# What a Greasy, Charge-Ringed Patch Asks of an Antibody

Some binding sites are mostly oily and some are mostly polar. This one is both. Leucine, valine, isoleucine and phenylalanine side chains offer grease to pack against, but serines, arginines, a histidine and acidic residues sit among them. An antibody has to cover the oily parts without leaving the polar groups unsatisfied.

The target is a polyketide cyclase/dehydrase/lipid transport protein from Actinophytocola. The binder is an antibody Fv, with one heavy and one light variable domain. Structures and binding changes alike come from a prediction model's view of the interface, not from a lab bench.

Target sequence: MSQYEIRLASSRDAARVHAALCRVEDVPAHAPDVLSVSRDGDTSSWVLSFRGHPVRWTQRDHHDGLRGEFNQVDGDFVALSGEWAVEPDGEGSTVAYRLSVRTSVPHLAGAIEPMVARALSRAALSVAGPVRVLAGAAVLADPVLSGRS

Starting antibody, heavy and light chains: VH: DVQLQESGPSLVKPSQTLSLTCSVTGDSIIYESGSWIRKFPGNRLEYMGYVTFLGRLNYNPSLKSRISITRDTSKNQYYLDLNSVTTEDTATYYCANGFFDYWGQGTLVTVSA VL: DIVLTQSPATLSVTPGNSVSLSCRASQSVSDELHWYQQKSHESPRLLIKFASMLESGIPSRFSGSGSGTDFTLSINSVETEDFGMYFCQQSRKNPYTFGGGTKLEIK

In silico complex, binder last:
């Protein structure tokens, strides 16, 4: 099980950032490697092109206050869950994002899970608009640096 | 260029296990999913299942009791085992990758006494 | 299982003319509808993925449209190499399913 934490600053107010993060169906417009996100009630079904190869899952989304959480209900991961919270910060806001992922290839987990976590977190946060990274830059930047999850 | 090639027997007797190999050249399957699809006489295509590079299996429920899909990344190969075959399993068998953008040439397997 | 119904079963066309092939799903597949061509004695070839994404190396005379349950493959100015079978396929729900095909033939 690999766990990742990211903190971001945005010049946009918390309500706007939260609303953007809730619209997961907008992710393909901002993250080209996400080929499809379709919503059915409180679930969303995702197709990610990872190095030209599909990663597919369905997750249950729950959005409340300035927070969100998700967990895989079916798909290509053994486990996938995450949460995010948006807090006001002056006229802008901060986002805390946490992701947990486990795959069925434990002997490759140190190589594969960081790269998948980067792709997922970049995609999920892409709808928030321009941000500055406060913490977790290694998760977002380079799979080699992220491999120590 | 990525190429896939099916190999295995062309004739199998009823009640036996059909075993096919998909050999992949031109790229490593470490980050690739392998799929099996068959085409029956009369041009009907049927998805059989896949194994993902993340280690998950997905099988057509109609075959779940009889099918096994595996891979060997050191040999760069995918495998299909279909148990307890009948004449209704006579088809051309294809392997493909995860988005079905690369297909093997297909191999005709006839199930006959 | 999601049933994909393709129409017409056979479509006769004079080269140079344009055609549209229909695929209807028994329930929504969102945008997860893909199109394949299969010529005699060849393997299927992916043309369009996710309803409208043209696959690399496929001529621009091919295009796809639709979402949900109704999808169309269009071929502008059909060429002689375009004759053969066309299949749609959905990847929204397990098991993935294929349509019964449309045969495109010379008029």
């Amino acid at each position: 099980m690999s766990q990742y934490e990211i903190r971001l600053a945005s010049s946009r107010d918390a309500a706007r950032v939260h609303a953007a993060l809730c619209r997961v169906e907008d992710v393909p417009a901002h993250a080209p490697d996400v080929l499809s996100v379709s919503r059915d009630g409180d679930t969303s079904s995702w197709v990610l092109s990872f190095r030209g190869h599909p990663v597919r899952w369905t997750q249950r989304d729950h959005h409340d206050g300035l927070r969100g959480e998700f967990n895989q209900v079916d798909g290509d991961f053994v486990a996938l869950s995450g949460e995010w919270a948006v807090e006001p910060d002056g006229e802008g806001s901060t986002v805390a994002y946490r992701l947990s992922v486990r795959t069925s290839v434990p002997h490759l987990a140190g190589a594969i899970e960081p790269m998948v976590a980067r792709a997922l977190s970049r995609a999920a946060l892409s709808v928030a608009g321009p941000v500055r990274v406060l913490a977790g830059a290694a998760v977002l930047a380079d799979p080699v640096l992220s491999g120590r999850s | 260029d990525v190429q896939l090639q099916e190999s295995g027997p062309s004739l199998v007797k009823p009640s036996q296990t059909l075993s096919l190999t998909c050999s992949v050249t031109g790229d490593s399957i470490i980050y690739e999913s392998g799929s099996w699809i068959r085409k029956f006489p009369g041009n009907r295509l049927e998805y059989m299942g896949y194994v993902t590079f993340l280690g998950r299996l997905n099988y057509n429920p109609s075959l779940k009791s009889r099918i096994s899909i595996t891979r060997d990344t050191s040999k760069n190969q995918y495998y299909l085992d279909l148990n307890s075959v009948t004449t209704e399993d006579t088809a051309t068998y294809y392997c493909a990758n995860g988005f079905f953008d690369y297909w093997g040439q297909g191999t005709l397997v006839t199930v006959s006494a | 299982d999601i049933v994909l119904t393709q129409s017409p079963a056979t479509l006769s066309v004079t080269p140079g003319n344009s055609v549209s092939l229909s695929c209807r799903a028994s329930q929504s597949v969102s945008d997860e509808l893909h199109w394949y061509q299969q010529k005699s004695h060849e393997s299927p070839r992916l043309l369009i993925k996710f309803a409208s994404m043209l696959e690399s190396g496929i001529p621009s005379r091919f295009s796809g449209s639709g979402s949900g349950t109704d999808f169309t493959l269009s071929i502008n100015s059909v060429e002689t190499e375009d004759f053969g079978m066309y299949f749609c396929q959905q990847s929204r729900k397990n098991p993935y399913t294929f349509g019964g095909g449309t045969k495109l033939e010379i008029k």

Residue numbers simply count along each chain as shown, so they differ from the usual antibody schemes.

In the starting model, heavy Phe99 lies against the target's Leu35, Val47 and Pro54, among others, while heavy Phe53 and Leu54 cover Phe50, Val55 and Phe77. Light Phe50 covers Leu35 from the other side. Each candidate below changes one or two residues of the current parent, and a candidate predicted to bind better becomes the next parent.

## Light S30Q and light F50Y

Both mutations are in the light chain. Ser30, in CDR-L1, only grazes the target's Ser38. Phe50, in CDR-L2, packs against the target's Leu35, Ser36 and Val47.

Regarding the target, the S30Q/F50Y variant is predicted to be a far worse binder than the parent, which stays in place. The model does not settle on a trustworthy position for either new side chain, so there are no new contacts to read. One possible reason is that tyrosine's hydroxyl brings polarity to a ring that sits beside leucine and valine, but S30Q changes at the same time.

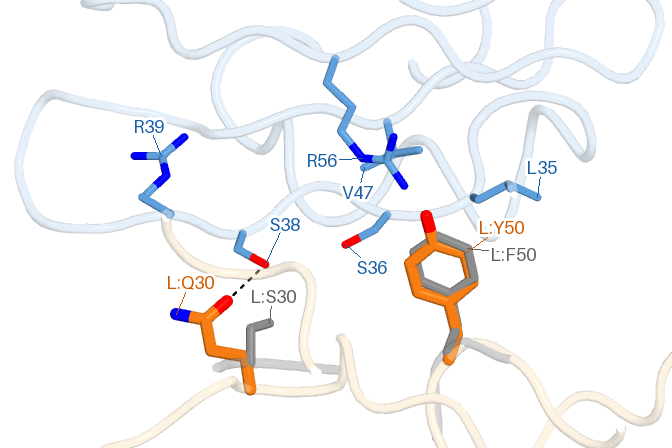
Light S30Q and F50Y near target residues Leu35, Ser36, Ser38 and Val47, with old side chains in gray, new ones in orange and the target in blue. Throughout, dashed lines are the polar contacts of just the one model drawn; the description keeps to bonds found in a majority of the models.

## Heavy Y31N and heavy L54A

Heavy Tyr31, in CDR-H1, packs on the target's Arg51 and Ile112, and its backbone hydrogen-bonds to His53. Heavy Leu54, in CDR-H2, packs on Val55, Asp76, Phe77 and Thr103, and pairs backbone to backbone with Ser104.

In silico, Y31N/L54A should lower affinity for the target by a large margin, so the parent is unchanged. Again the mutated residues have no reliable placement. Both replacements are smaller than the originals, which probably means less surface for packing. The pair cannot tell us which loss matters more.

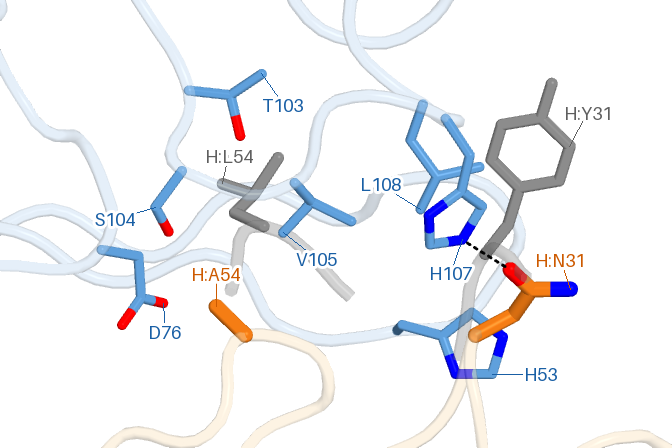
Heavy Y31N and L54A near target residues His53, Asp76, Thr103 and Ser104.

## Light D31S and light F50I

Light Asp31, in CDR-L1, hydrogen-bonds to the target's Ser36. Light Phe50 comes up again, this time replaced by a side chain that is greasy but not aromatic.

In this model, D31S/F50I renders the binder much less sticky toward the target, and the parent carries on. The new residues cannot be placed with confidence. Isoleucine is oily enough for Leu35 and Val47 but smaller than phenylalanine and without its flat ring, which may leave the patch less well covered. The loss of Asp31's charge could contribute too.

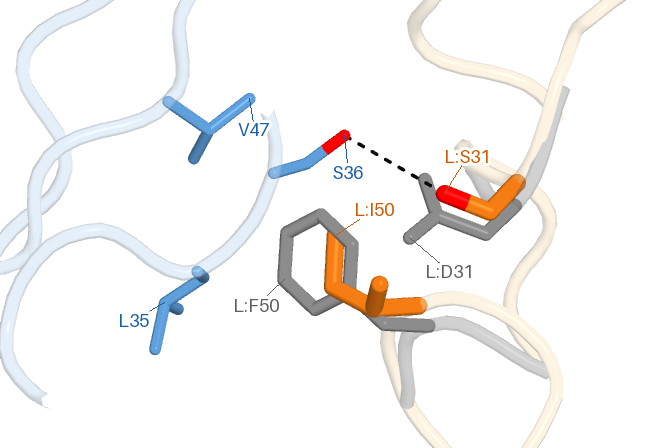
Light D31S and F50I near target residues Leu35, Ser36 and Val47.

## Heavy R56T and light E32Y

Heavy Arg56, in CDR-H2, packs on the target's Gly75 and Asp76, and its side chain hydrogen-bonds to the backbone of Gly75. Light Glu32, in CDR-L1, sits at the edge of Ser36, Val47 and Arg56 of the target, with only slight contact.

The way I see it, R56T/E32Y is a heavy loss for predicted binding, and the parent stays. The model gives no dependable view of either new side chain. Threonine is short and uncharged, so it is a poor stand-in for arginine beside an aspartate. Glu32 also gives up a negative charge near the target's Arg56, and the two effects remain tangled.

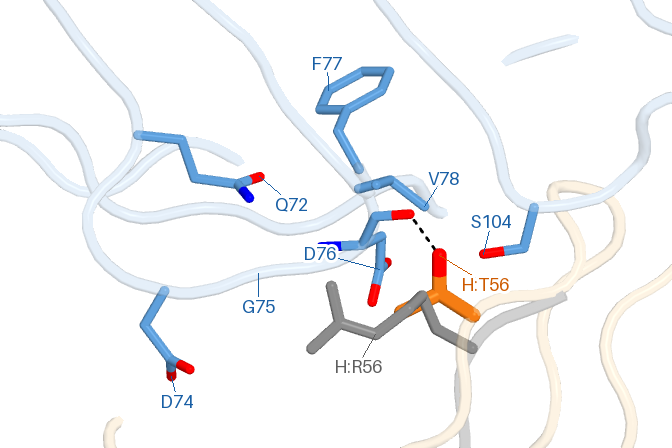
Heavy R56T near target residues Asp74, Gly75, Asp76 and Phe77.

## Heavy E32M and heavy D101G

Heavy Glu32, in CDR-H1, packs on the target's His53 and hydrogen-bonds to it. Heavy Asp101, in CDR-H3, has no steady contact with the target.

Regarding the target, the E32M/D101G variant is predicted to be a better binder than the parent, and it becomes the new parent. Met32 still packs on His53 but gives up the hydrogen bond, while heavy Asn97 now packs on the same histidine. Gly101 touches nothing steadily. Trading one hydrogen bond for one packing contact does not clearly explain the gain, and the pair leaves the credit unassigned.

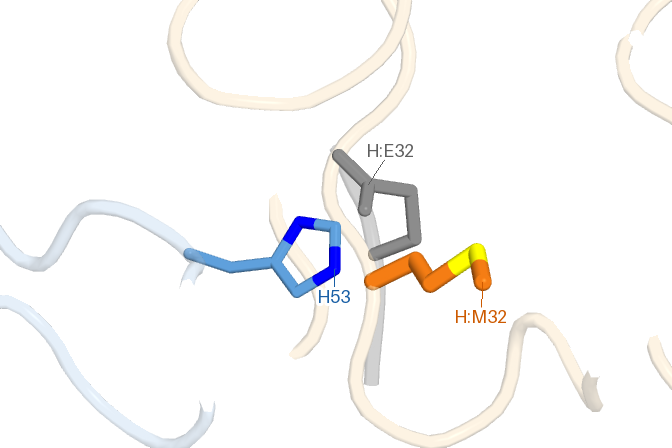
Heavy E32M beside target residue His53.

## Heavy Y31L and heavy L54D

In the new parent, heavy Tyr31 packs on the target's Arg51, Ile112 and Met115. Heavy Leu54 keeps its packing on Val55, Asp76, Phe77 and Thr103, and its backbone pairing with Ser104.

In silico, Y31L/L54D should lower affinity for the target substantially, so the parent holds. Leu31 keeps Arg51 and Ile112 but loses Met115. Asp54 bonds to Ser104 through both backbone and side chain, yet its packing on the other four residues is gone. Heavy Phe53 also lets go of Phe50, though heavy Ile30 picks up Leu108. A likely problem is the negative charge, placed where grease was and close to the target's own Asp76.

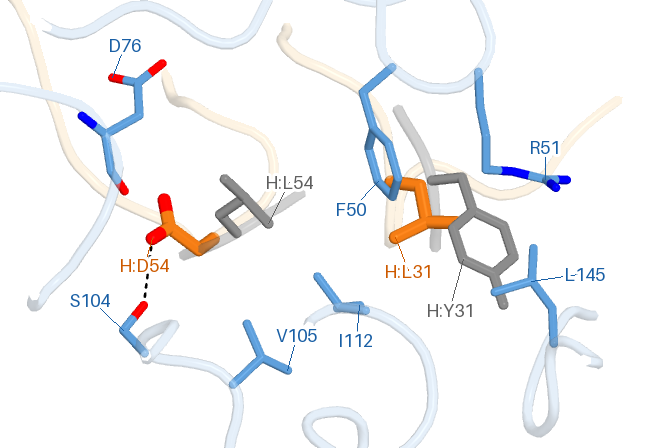
Heavy Y31L and L54D near target residues Arg51, Asp76, Ser104 and Ile112.

## Heavy G98H and light R92G

Heavy Gly98, in CDR-H3, brushes the target's His53 and Pro54. Light Arg92, in CDR-L3, hydrogen-bonds to Ser38.

In this model, G98H/R92G renders the binder far less sticky toward the target, and the parent is kept. His98 now packs on Pro54, but Gly92 reaches nothing steadily. Around them, heavy Asn97 loses His53 and heavy Phe99 loses Ser49, while heavy Ile30 gains Leu108 and heavy Phe53 gains Ile112. Histidine is much bulkier than glycine, so it may be crowding its neighbors in CDR-H3. The missing arginine could also matter.

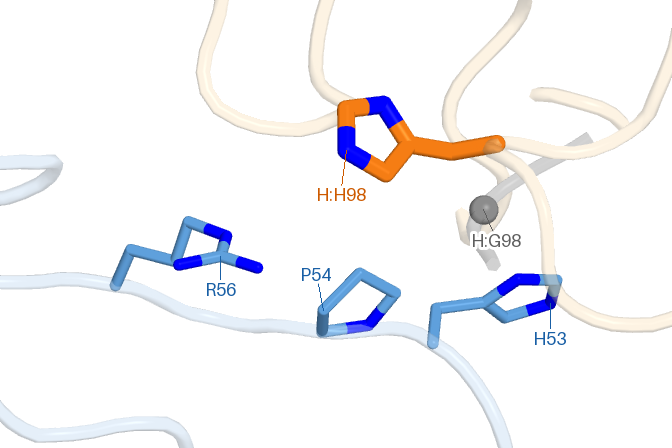
Heavy G98H near target residues His53, Pro54 and Arg56.

## Heavy F99W

This mutation comes alone. Heavy Phe99, in CDR-H3, packs on six target residues: Leu35, Val47, Ser49, Gly52, His53 and Pro54.

The way I see it, F99W is a loss for predicted binding, a plain one rather than a collapse, and the parent stays. Trp99 keeps packing on five of the six and makes a side-chain hydrogen bond to the backbone of Gly52. On contacts alone it looks like a fair swap. Tryptophan's larger ring system may simply fit this spot less comfortably.

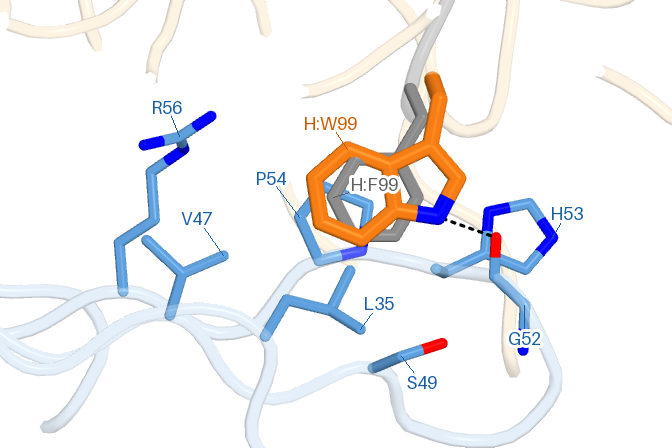
Heavy F99W near target residues Leu35, Val47, Gly52, His53 and Pro54.

## Light D31Y and light F50R

Light Asp31 still hydrogen-bonds to the target's Ser36, and light Phe50 still covers Leu35, Ser36 and Val47. Here one gains a ring and the other loses it.

Regarding the target, the D31Y/F50R variant is predicted to be a much worse binder than the parent, which remains. Tyr31 finds no steady partner. Arg50 keeps Leu35 and hydrogen-bonds to Ser36 but no longer packs on Val47, and light Met53 loses Leu35. Heavy Ile30 gains Ile112. A charged side chain is probably a poor replacement for an aromatic one next to leucine and valine.

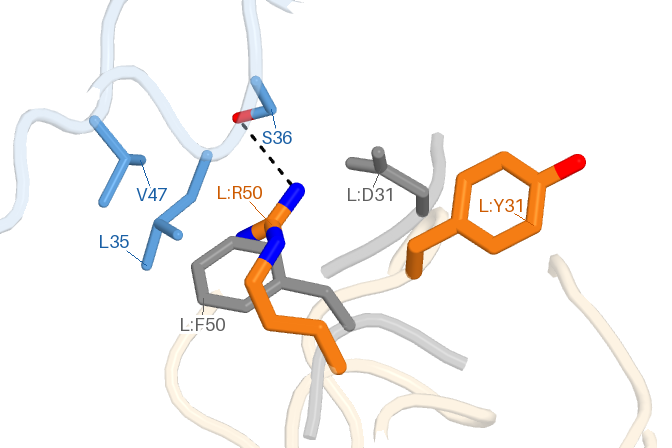
Light D31Y and F50R near target residues Leu35, Ser36 and Val47.

## Light E32Q and light R92L

Light Glu32 lightly touches the target's Ser36, Val47 and Arg56. Light Arg92 hydrogen-bonds to Ser38.

In silico, E32Q/R92L should leave affinity for the target about where it was, so the parent is not replaced. Gln32 hydrogen-bonds to Arg56, while Leu92 only grazes Ser38. Light Ser30 picks up a hydrogen bond to Ser38, light Tyr96 packs on Arg56, and heavy Phe53 packs on Ile112. The polar contacts lost and gained may roughly cancel.

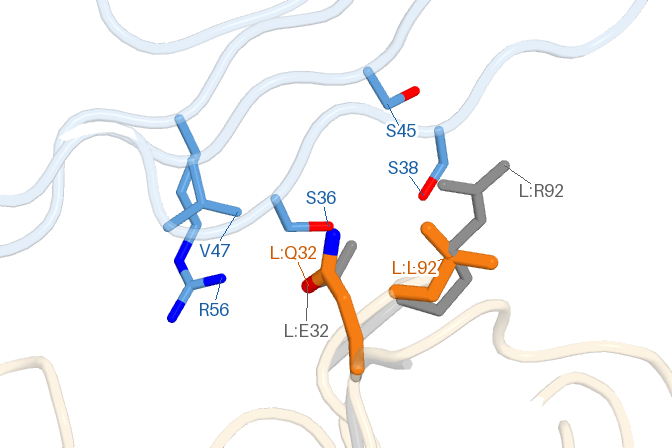
Light E32Q and R92L near target residues Ser36, Ser38, Ser45 and Arg56.

## Heavy S33D and light E32Q

Heavy Ser33, in CDR-H1, makes slight contact with the target's His53 and Pro54. Light E32Q returns, now with a different partner.

In this model, S33D/E32Q renders the binder far less sticky toward the target, and the parent stands. Yet Asp33 packs on Pro54 and forms a salt bridge with Arg56, heavy Ile30 gains Leu108, heavy Phe53 gains Ile112, and the backbone of heavy Leu54 still bonds to Ser104. Gln32 only grazes Ser36 and Val47. These contacts do not explain so large a drop. Since E32Q also appears in a candidate predicted to be neutral, S33D is the likelier culprit, though it is never tested alone.

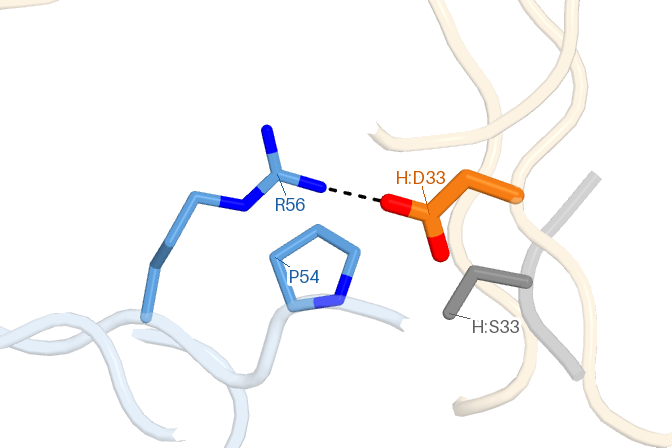
Heavy S33D near target residues Pro54 and Arg56.

## Light M53R

Another single mutation. Light Met53, in CDR-L2, packs on the target's Leu35.

The way I see it, M53R is a gain for predicted binding, and this candidate becomes the parent. Arg53 still packs on Leu35, and its side chain adds a hydrogen bond to that residue's backbone. Heavy Phe53 also packs on Ile112. Arginine is long and polar, so it can plausibly do both jobs where methionine does only the first.

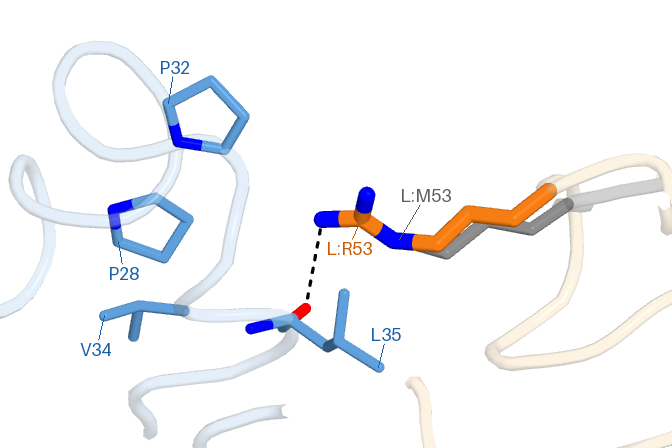
Light M53R near target residues Pro28, Pro32, Val34 and Leu35.

## Heavy F53L and light R53F

Heavy Phe53, in CDR-H2, packs on the target's Phe50, Val55, Ile112 and Val116. Light Arg53 is the residue just introduced, holding Leu35 by packing and a hydrogen bond.

Regarding the target, the F53L/R53F variant is predicted to be a far worse binder than the parent, which is retained. Heavy Leu53 keeps Phe50 and gains Leu108 but loses the other three, and light Phe53 has no steady contact. Nearby, heavy Tyr31 swaps Ile112 and Met115 for Leu108, and heavy Leu54 swaps Val55 for Val105 and Ile112. Leucine is smaller than phenylalanine, which may leave this part of the patch thinly covered, but both changes cost contacts.

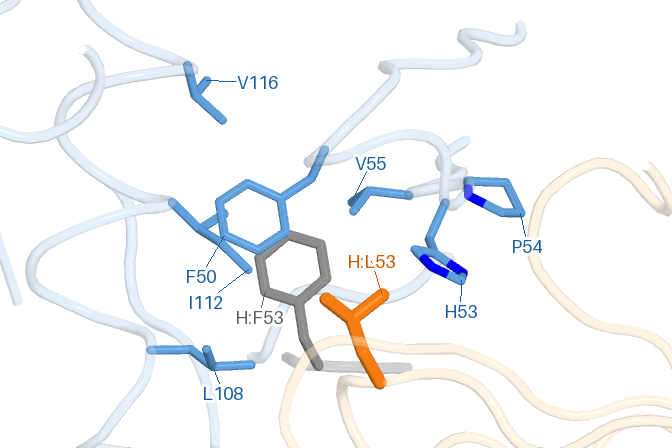
Heavy F53L near target residues Phe50, Val55, Leu108, Ile112 and Val116.

## Heavy G34L and heavy T52N

Heavy Gly34, in CDR-H1, has no steady contact with the target. Heavy Thr52, in CDR-H2, barely reaches Asp76.

In silico, G34L/T52N should raise affinity for the target, and the candidate replaces its parent. Asn52 hydrogen-bonds to Asp76, heavy Tyr50 does the same, and heavy Arg56 forms a salt bridge with it. Leu34 still touches nothing steadily. More polar and charged partners around an acidic residue is a sensible reason for the gain, though any indirect effect of G34L cannot be separated out.

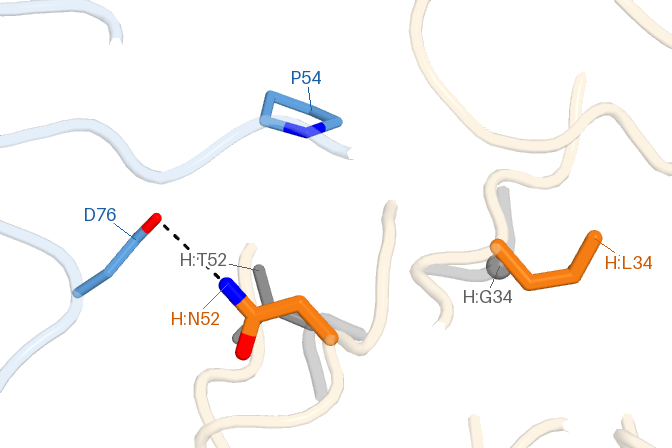
Heavy G34L and T52N near target residues Pro54 and Asp76.

## The best design

That last candidate is the overall best, predicted to bind far better than the starting antibody. It carries heavy E32M, G34L, T52N and D101G, and light M53R.

Best design, heavy and light chains: VH: DVQLQESGPSLVKPSQTLSLTCSVTGDSIIYMSLSWIRKFPGNRLEYMGYVNFLGRLNYNPSLKSRISITRDTSKNQYYLDLNSVTTEDTATYYCANGFFGYWGQGTLVTVSA VL: DIVLTQSPATLSVTPGNSVSLSCRASQSVSDELHWYQQKSHESPRLLIKFASRLESGIPSRFSGSGSGTDFTLSINSVETEDFGMYFCQQSRKNPYTFGGGTKLEIK

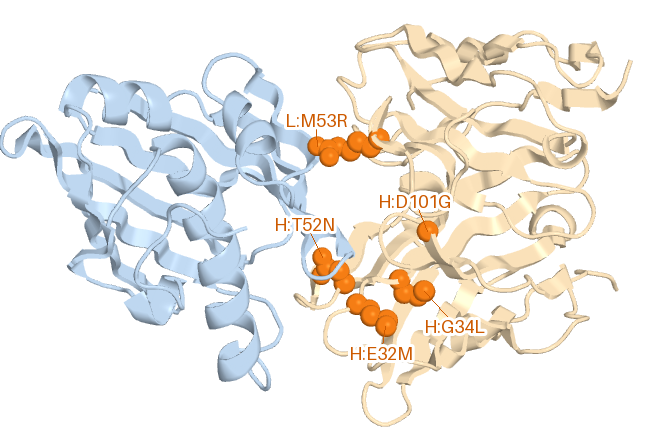
The whole complex, with the target in pale blue, the antibody in pale orange and the changed side chains as orange spheres.

## What this target wants from a binder

The predictions favor aromatic rings over the oily patch. Heavy Phe99 is the clearest case, since tryptophan alone is predicted to be worse there. Light Phe50 is next to Leu35 and Val47, and tyrosine, isoleucine and arginine all appear in much weaker candidates, though always with a second mutation. Heavy Phe53, Tyr31 and Leu54 seem to want bulk and grease, with the same caveat.

Around Asp76, the predictions favor polar or positive side chains: heavy Asn52, Tyr50 and Arg56. Near Leu35, an arginine at light position 53 does better than methionine. At light 92, arginine may be less critical, since leucine is tolerated alongside E32Q.

What to avoid, on this evidence, is shrinking the greasy contacts, putting charge in their place, or adding an acid at heavy 54, close to Asp76. Bulk at heavy 98 and an acid at heavy 33 also look risky, the latter despite its new salt bridge. A new contact does not guarantee a better predicted binder.